# A nanobody at the surface of a PadR family regulator

The starting design was a 112-residue nanobody directed at a PadR family transcriptional regulator from *Krasilnikovia cinnamomea*. All structures and binding effects described here were computed, and none was measured.

Target sequence: MHRVDTTQLLKGVLDLAVLAVLCEEDGYGYDILRRLRAAGLADVGDASVYGTLRRLFNAGYLTTYVVPSDEGPHRKYYALNPAGRAELQRGGKVWYGFASTMNDLLRERGTA

Starting nanobody: EVQLVESGGGLVQAGGSLRLSCVASGIEIEFIVVAWYRQPPGNERDWVATIYDEKTYYADSVKGRFTVSRDNAKNTLYLQMNSLEPEDTATYYCWDEFFEIWGQGTLVTVSS

Here is the predicted structure of the unmutated complex.
Amino acid sequence: MHRVDTTQLLKGVLDLAVLAVLCEEDGYGYDILRRLRAAGLADVGDASVYGTLRRLFNAGYLTTYVVPSDEGPHRKYYALNPAGRAELQRGGKVWYGFASTMNDLLRERGTA
Amino acid sequence: EVQLVESGGGLVQAGGSLRLSCVASGIEIEFIVVAWYRQPPGNERDWVATIYDEKTYYADSVKGRFTVSRDNAKNTLYLQMNSLEPEDTATYYCWDEFFEIWGQGTLVTVSS
């Protein structure tokens, strides 16, 4: 059994983190990865962001569009649709409840 | 792990044809923007063709001679090159927009 680390914790919350980033501004794959890392999720990997975006798109939470480029590669942008915004709100509430419970449990270990 | 592997390059006479392949793993090329670039000896990489969804785009120098396509079931990108000219001599690379990863390249030499 491997020890718990940031990578293991990310597996449970990456969908929500990607929704949160896209709520601020539309982004393309590499851009979203950079913004997640800048927010403090330094261990997030390319494959995880790809898998998350594919999953969220298939779930109906995202729309995509391609920005034409005169001199460079075309970029596919991801954007939240109304269902995606609703999912962020719902998931956020679930996260805050979960985080409160975990914080309480971990704080109790500091008494003795 | 994401990998792009090009194949199909070789020596061909001017006026001939070649079909290049790029097999992708770790991503679904249907979901992203994929492209062909080429690097002539001693020069910078030049954009050749792009495909996303059902849309294709070509550099002016190859329009009417090259056709980009993909087989989503095989996760493979193709470049059909017809009416080859010595100026088409280059290492050809596939590129994935999402991870900004290049393949190792396949050499095409067009002799007069």
């Amino acid at each position: 059994m491997h020890r718990v680390d940031t990578t293991q914790l990310l597996k449970g919350v990456l969908d929500l983190a990607v929704l949160a980033v896209l709520c601020e501004e539309d982004g393309y794959g590499y851009d979203i990865l950079r913004r997640l890392r800048a927010a403090g999720l330094a261990d997030v990997g390319d494959a995880s962001v790809y898998g998350t975006l594919r999953r969220l798109f298939n779930a109906g939470y995202l729309t995509t569009y391609v920005v034409p480029s005169d001199e460079g590669p075309h970029r596919k942008y991801y954007a939240l649709n109304p269902a995606g915004r609703a999912e962020l709100q719902r998931g956020g509430k679930v996260w805050y409840g979960f985080a409160s419970t975990m914080n309480d449990l971990l704080r109790e270990r500091g008494t003795a | 792990e994401v990998q792009l592997v090009e194949s199909g390059g070789g020596l061909v006479q001017a006026g001939g044809s070649l079909r290049l392949s790029c097999v992708a793993s770790g991503i679904e090329i249907e979901f992203i923007v994929v492209a062909w670039y080429r690097q002539p000896p001693g020069n910078e990489r030049d954009w050749v063709a792009t495909i996303y969804d059902e849309k294709t785009y070509y550099a002016d120098s190859v329009k009417g001679r090259f056709t980009v396509s993909r087989d989503n079931a095989k996760n493979t990108l193709y470049l059909q090159m017809n009416s080859l000219e010595p100026e088409d001599t280059a290492t050809y690379y596939c590129w994935d927009e999402f991870f900004e990863i290049w393949g190792q390249g396949t050499l095409v030499t067009v002799s007069s």

Residues are numbered sequentially along each chain, without an antibody numbering scheme.

In the starting model, nanobody CDR1 and CDR3 lay against the target's helices. Binder Phe31 and Phe98 shared target Tyr50, Leu53 and Tyr78, while binder Phe99 rested on target Asp46, Ala47 and Tyr50. CDR2 reached target Val66 and His74, and binder Trp95 met target Pro73. Binder Glu28, Asp53 and Glu100 formed salt bridges with target Arg54, Lys76 and Arg75, respectively.

All mutations were in the nanobody. Each variant was compared with its parent, the best design up to that point.

## 1. F31L/E97I

F31L/E97I gave a large predicted loss, with no reliable binding pose. Binder Phe31 had lain among target Tyr50, Leu53, Arg54, Phe57 and Tyr78, and binder Glu97 had hydrogen-bonded to the target's Lys76 backbone. Leucine offers less surface than phenylalanine, and an isoleucine side chain cannot hydrogen-bond, so either could have been responsible. The starting design remained the parent.

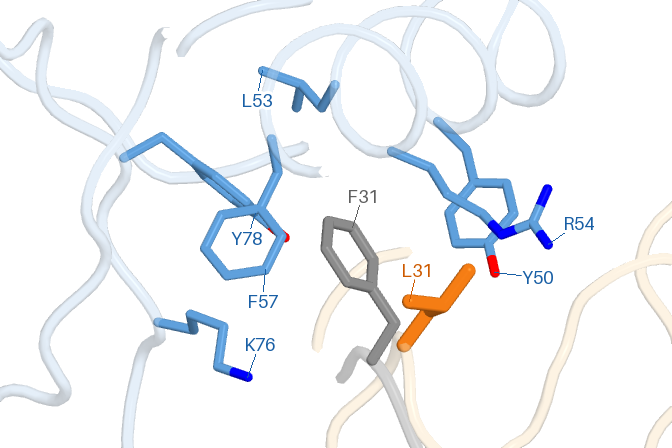
F31L laid onto the parent's pose near target Tyr50, Leu53, Arg54 and Phe57, with the old side chain gray, the new one orange and target residues blue. Each close-up shows one of several predicted models, with close polar atoms joined by dashes; only those that persist from model to model count as bonds in the text.

## 2. E28F/Y52F

E28F/Y52F was expected to enhance affinity and became the parent. Binder Phe28 gave up the salt bridge to target Arg54 but still lay against it, keeping a backbone hydrogen bond to target Tyr50. Binder Phe52 touched target Val66, as the tyrosine had. Elsewhere, binder Ile32 reached target Tyr50, and binder Glu97 traded its bond to target Lys76 for a salt bridge with Arg75. Neither mutation could be credited alone.

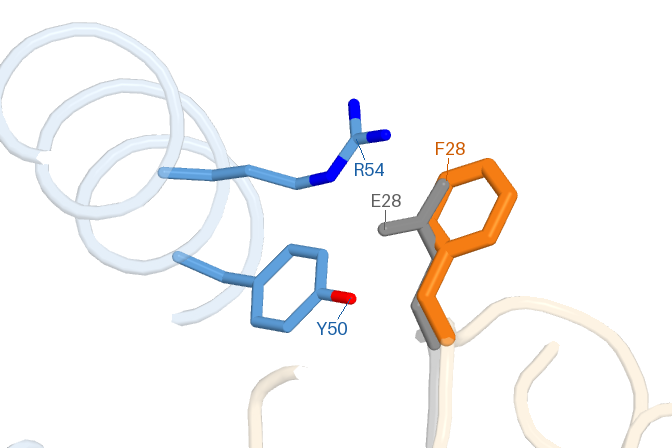
E28F beside target Tyr50 and Arg54.

## 3. F98Q/F99W

With F98Q/F99W, predicted affinity fell sharply and the complex could not be modelled with confidence. The two binder phenylalanines had covered a helical patch including target Gly29, Ala47, Val49, Tyr50 and Leu53. Making one polar while enlarging the other may have disrupted that fit. The parent was kept.

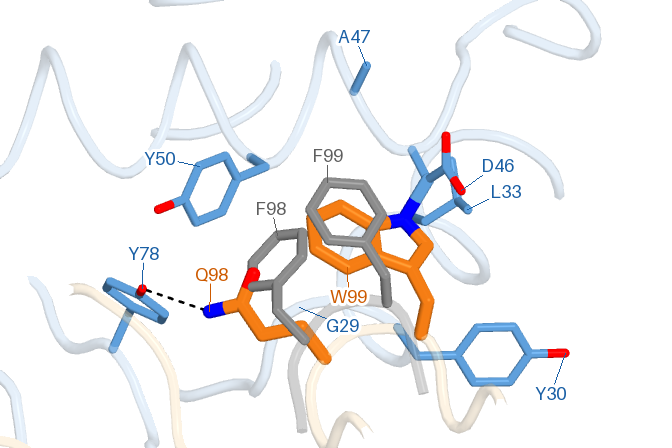
F98Q/F99W near target Gly29, Asp46, Ala47 and Tyr50.

## 4. F98W/F99T

F98W/F99T also brought a large predicted loss, left the pose uncertain and was dropped. Tryptophan may have crowded the space by target Gly29 and Val49, while threonine could hardly replace a ring spanning target Asp46, Ala47 and Tyr50.

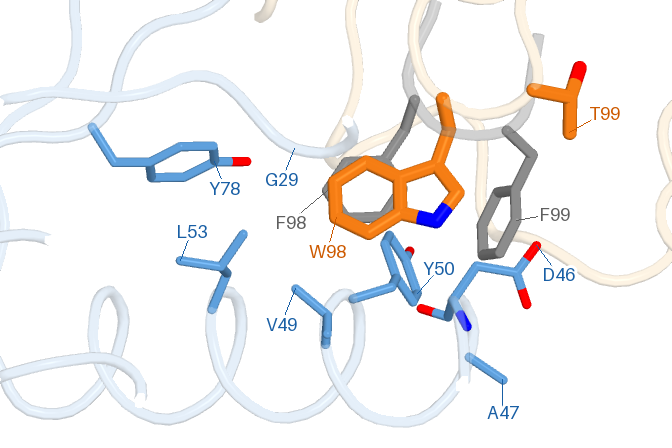
F98W/F99T near target Gly29, Ala47, Val49 and Tyr50.

## 5. F31L/T50N

F31L/T50N was expected to reduce affinity greatly, and no dependable pose emerged. Binder Thr50 had touched and hydrogen-bonded to target His74, an arrangement asparagine might not reproduce. Leu31 had now appeared in two rejected variants, casting suspicion on it without isolating its effect.

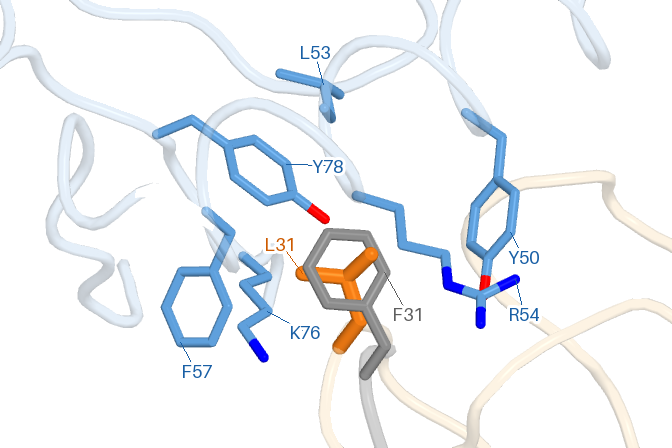
F31L near target Tyr50, Leu53, Arg54, Phe57 and Tyr78.

## 6. F31Y/F99A

F31Y/F99A produced a steep predicted loss with no trustworthy pose, so the parent stayed. Tyrosine preserved the ring at binder position 31 but added a hydroxyl in largely nonpolar surroundings. Alanine removed the ring that had rested on target Ala47 and Tyr50, another plausible cause.

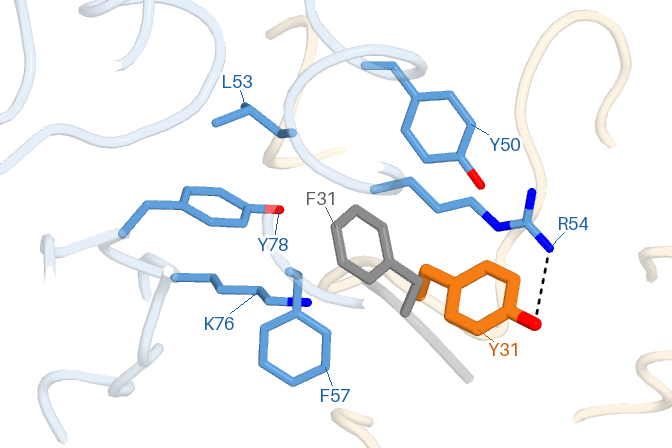
F31Y near target Tyr50, Leu53, Phe57 and Tyr78.

## 7. F28D/V33I

F28D/V33I left predicted affinity about the same and was not adopted. Binder Asp28 restored a salt bridge with target Arg54. Binder Ile33 reached target Val66, His74, Arg75 and Lys76, where valine had touched only Lys76. The extra contacts brought no net benefit, perhaps because they were offset by losing the ring against target Arg54.

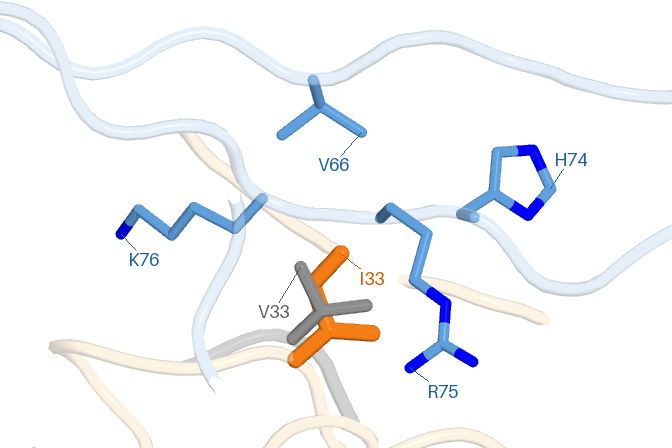
V33I beside target Val66, His74, Arg75 and Lys76.

## 8. T50H/W95L

For T50H/W95L the predicted loss was large, and the nanobody could not be placed reliably. Both mutations faced the same target loop, where binder Thr50 had bonded to His74 and binder Trp95 had rested on Pro73. Histidine may have been too bulky, or leucine a poor substitute for a broad aromatic face against proline. The parent was unchanged.

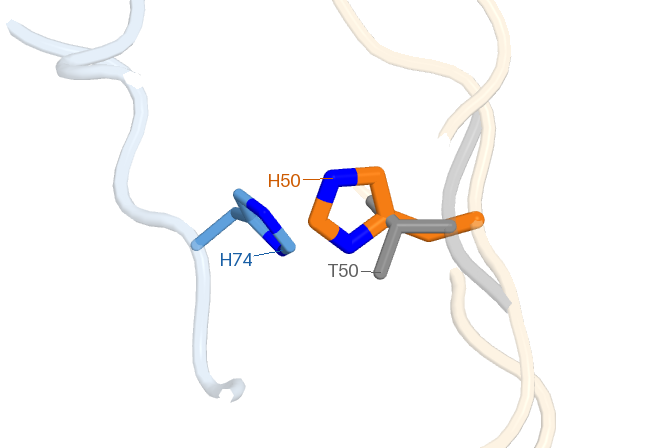
T50H laid onto the parent's pose beside target His74.

## 9. F52W/E97D/F98Q

F52W/E97D/F98Q delivered a predicted gain and became the parent. The pose shifted. Binder Gln98 replaced phenylalanine's broad nonpolar contact with hydrogen bonds to the backbones of target Gly29 and Lys76, and its own backbone bonded to that of target Tyr30. Binder Asp97 lost the salt bridge to target Arg75 but hydrogen-bonded to it through its backbone, and also bonded to the target's Lys76 backbone. Binder Trp52 added target His74 to its contact with Val66.

In the new pose, binder Val2 reached target Asp46, and binder Phe31 withdrew from target Tyr50 and Leu53. F98Q had also been part of variant 3, so its value probably depended on the accompanying residues, perhaps including an intact Phe99.

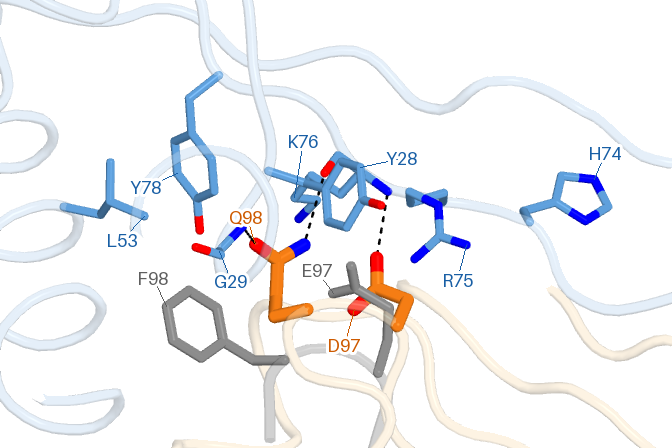
F98Q and E97D near target Gly29, Arg75, Lys76 and Tyr78.

## 10. G26E/F31D

G26E/F31D was expected to enhance affinity, and both mutations were carried forward. Binder Glu26 settled against target Ala47, which glycine had only grazed. Binder Asp31 formed a salt bridge with target Arg54 and a hydrogen bond with Tyr50, retaining the backbone bond to Lys76. Earlier replacements of Phe31 had been made while its ring was extensively engaged. After the shift it lay against only target Arg54, a setting that plausibly suited a carboxylate.

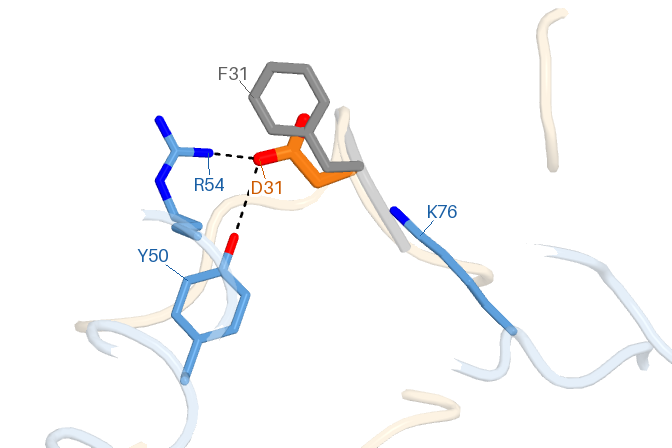
F31D beside target Tyr50, Arg54 and Lys76.

## 11. E26G/Q98M

A large predicted loss followed E26G/Q98M, which was discarded. Binder Gly26 lost the contact with target Ala47. Binder Met98 reached target Tyr50, Leu53 and Tyr78, much as phenylalanine once had, but could not make glutamine's side-chain bonds to the backbones of target Gly29 and Lys76. Those bonds may have mattered more than nonpolar contact in this pose, although the glycine could also have contributed.

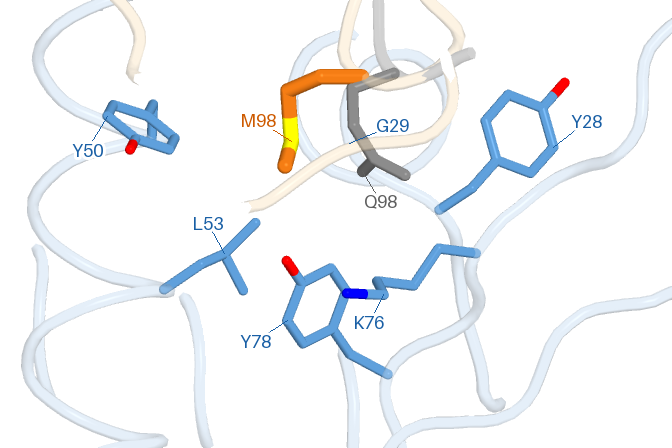
Q98M near target Gly29, Tyr50, Leu53, Lys76 and Tyr78.

## 12. T50S/Y57K

T50S/Y57K yielded a predicted gain and took over as parent. Binder Tyr57 had no longer been making steady contact. Lys57 lay along target His74 and hydrogen-bonded to the backbones of Ser69 and Gly72, as suits a long side chain whose amino group can reach loop carbonyls. Binder Ser50 kept threonine's contact with target Pro73, and binder Asp53 regained its salt bridge to target Lys76. Lysine was the likelier contributor, though it was not tested alone.

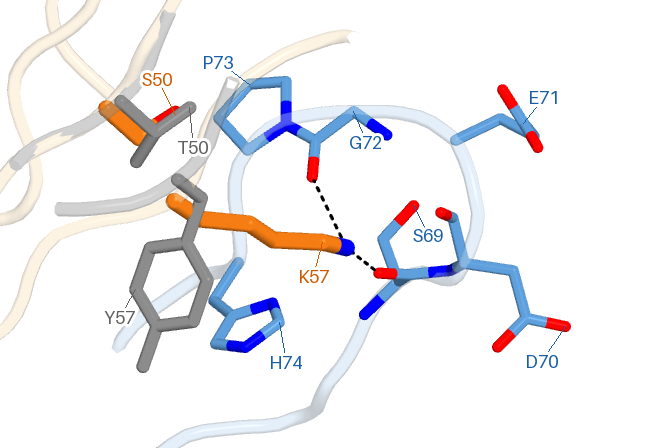
Y57K and T50S beside target Ser69, Gly72, Pro73 and His74.

## 13. F28Y/D97S

F28Y/D97S was expected to reduce affinity substantially and was set aside. Binder Tyr28 reproduced phenylalanine's contacts with target Tyr50 and Arg54. Binder Ser97 kept the backbone bond to target Arg75, but no longer lay against that residue or bonded to the Lys76 backbone. This pointed to the missing aspartate as the more probable cause.

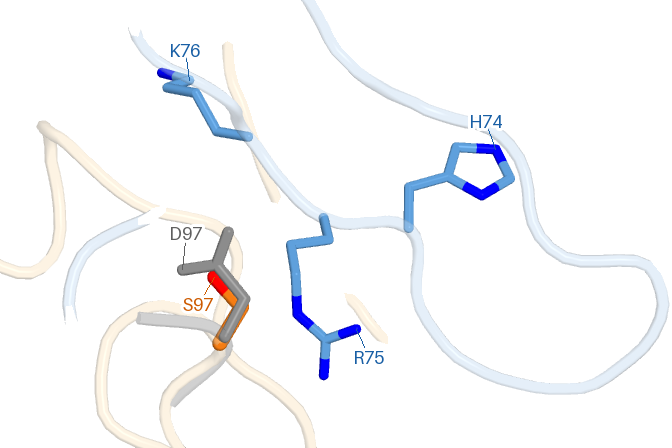
D97S beside target His74, Arg75 and Lys76.

## 14. A35S/W52F

A35S/W52F led to a large predicted loss, leaving the parent in place. Binder Ser35 made only marginal contact with target Pro73, against which alanine had fitted. Binder Phe52 kept target His74 and added Val66. A hydroxyl beside proline or a smaller ring on histidine may have been costly, but the contacts did not explain so large an effect.

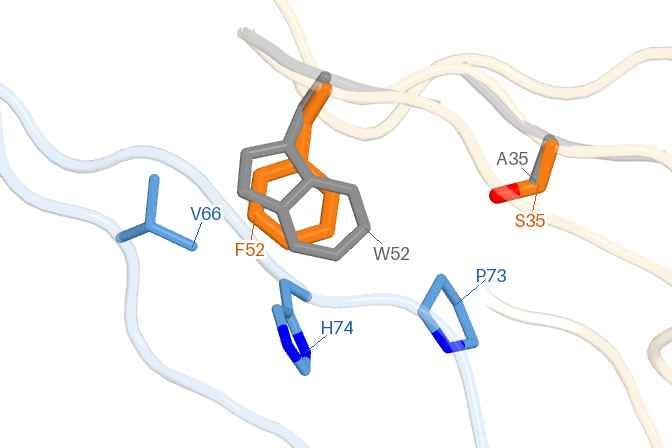
W52F and A35S near target Val66, Pro73 and His74.

## 15. E26T/I27M

E26T/I27M made no appreciable difference to predicted affinity, and the parent was retained. Binder Thr26 still touched target Ala47, and binder Met27 still touched target Tyr50. Both positions appeared to tolerate different side chains that preserved the contact.

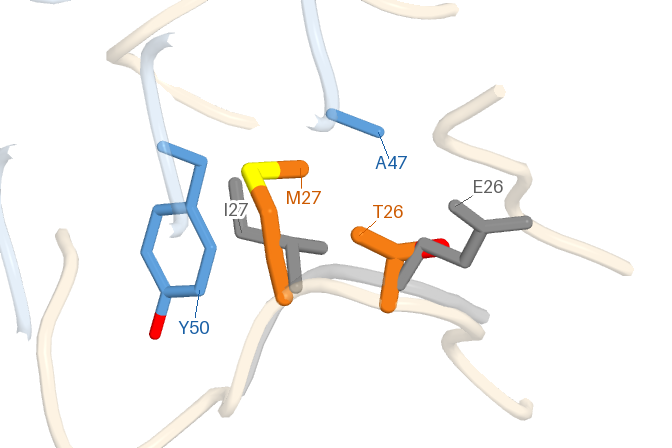
E26T/I27M beside target Ala47 and Tyr50.

## 16. S50G/D53E/F99Y

S50G/D53E/F99Y caused a large predicted loss and was rejected. Binder Gly50 lost target Pro73, and binder Glu53, despite keeping its charge, lost the salt bridge to target Lys76. Binder Tyr99 gained hydrogen bonds to the backbones of target Asp46 and Tyr50 but gave up Leu33 and Val49, suggesting that its hydroxyl disturbed a nonpolar fit. Any of these changes could have contributed.

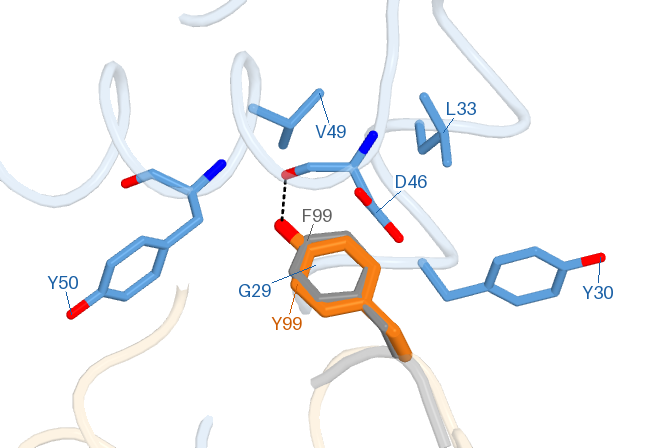
F99Y among target Gly29, Tyr30, Leu33, Asp46, Val49 and Tyr50.

## 17. E26K/I101V

Predicted affinity was essentially unchanged by E26K/I101V, which was not kept. Binder Lys26 touched target Ala47 as glutamate had, suggesting that charge mattered little there. Binder Val101, like isoleucine before it, only brushed target Asp46.

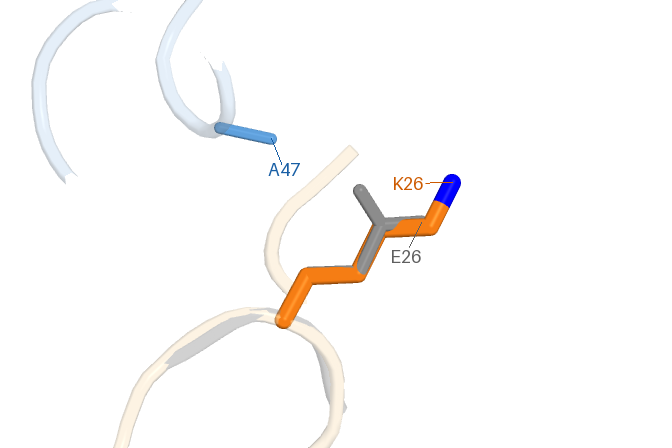
E26K beside target Ala47.

## The resulting design

The best design was variant 12, carrying G26E/E28F/F31D/T50S/Y52W/Y57K/E97D/F98Q. It showed a large predicted gain over the start, and its interface was modelled with confidence.

Final nanobody: EVQLVESGGGLVQAGGSLRLSCVASEIFIEDIVVAWYRQPPGNERDWVASIWDEKTKYADSVKGRFTVSRDNAKNTLYLQMNSLEPEDTATYYCWDDQFEIWGQGTLVTVSS

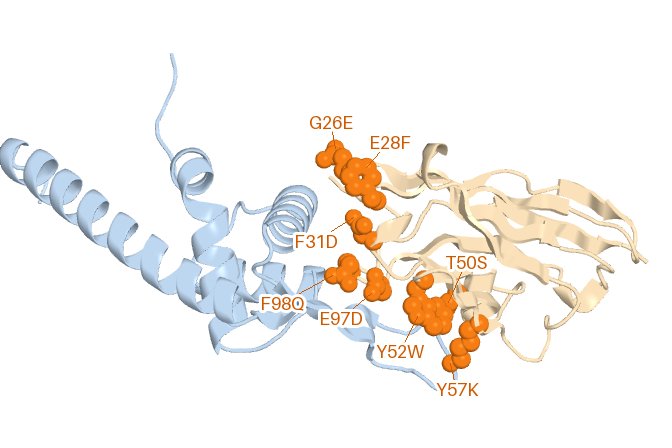
The whole final complex, with the target pale blue, the binder pale orange and side chains that differ from the start shown as orange spheres.

## What this target wants from a binder

On the target's helices, the predictions favored a nonpolar ring beside a polar anchor. Binder Phe99 covered target Gly29, Tyr30, Leu33, Val49 and Tyr50, while binder Gln98 and Asp97 hydrogen-bonded to target backbone around Gly29 and Lys76. Every variant replacing Phe99 showed a large predicted loss, though each carried other mutations.

Around the target's basic residues, the predictions favored acids of suitable reach: binder Asp31 for Arg54, Asp53 for Lys76 and Glu100 for Arg75. Binder Phe28 added a ring against target Tyr50 and Arg54. At the target loop, they favored small residues at binder positions 35 and 50 and aromatic Tyr37, Trp47 and Trp95 around Pro73, with binder Trp52 on His74 and Lys57 bonding to the loop backbone. Binder position 26 accepted glutamate, threonine or lysine.

In the final pose, the predictions argued against removing the polar anchors at binder positions 97 and 98, lengthening Asp53, replacing Phe99 or loosening the fit around target Pro73. These preferences were inferred from combined mutations and depended on the pose: positions 31 and 98 both began as well-engaged phenylalanines, yet the predictions ultimately favored polar side chains at both.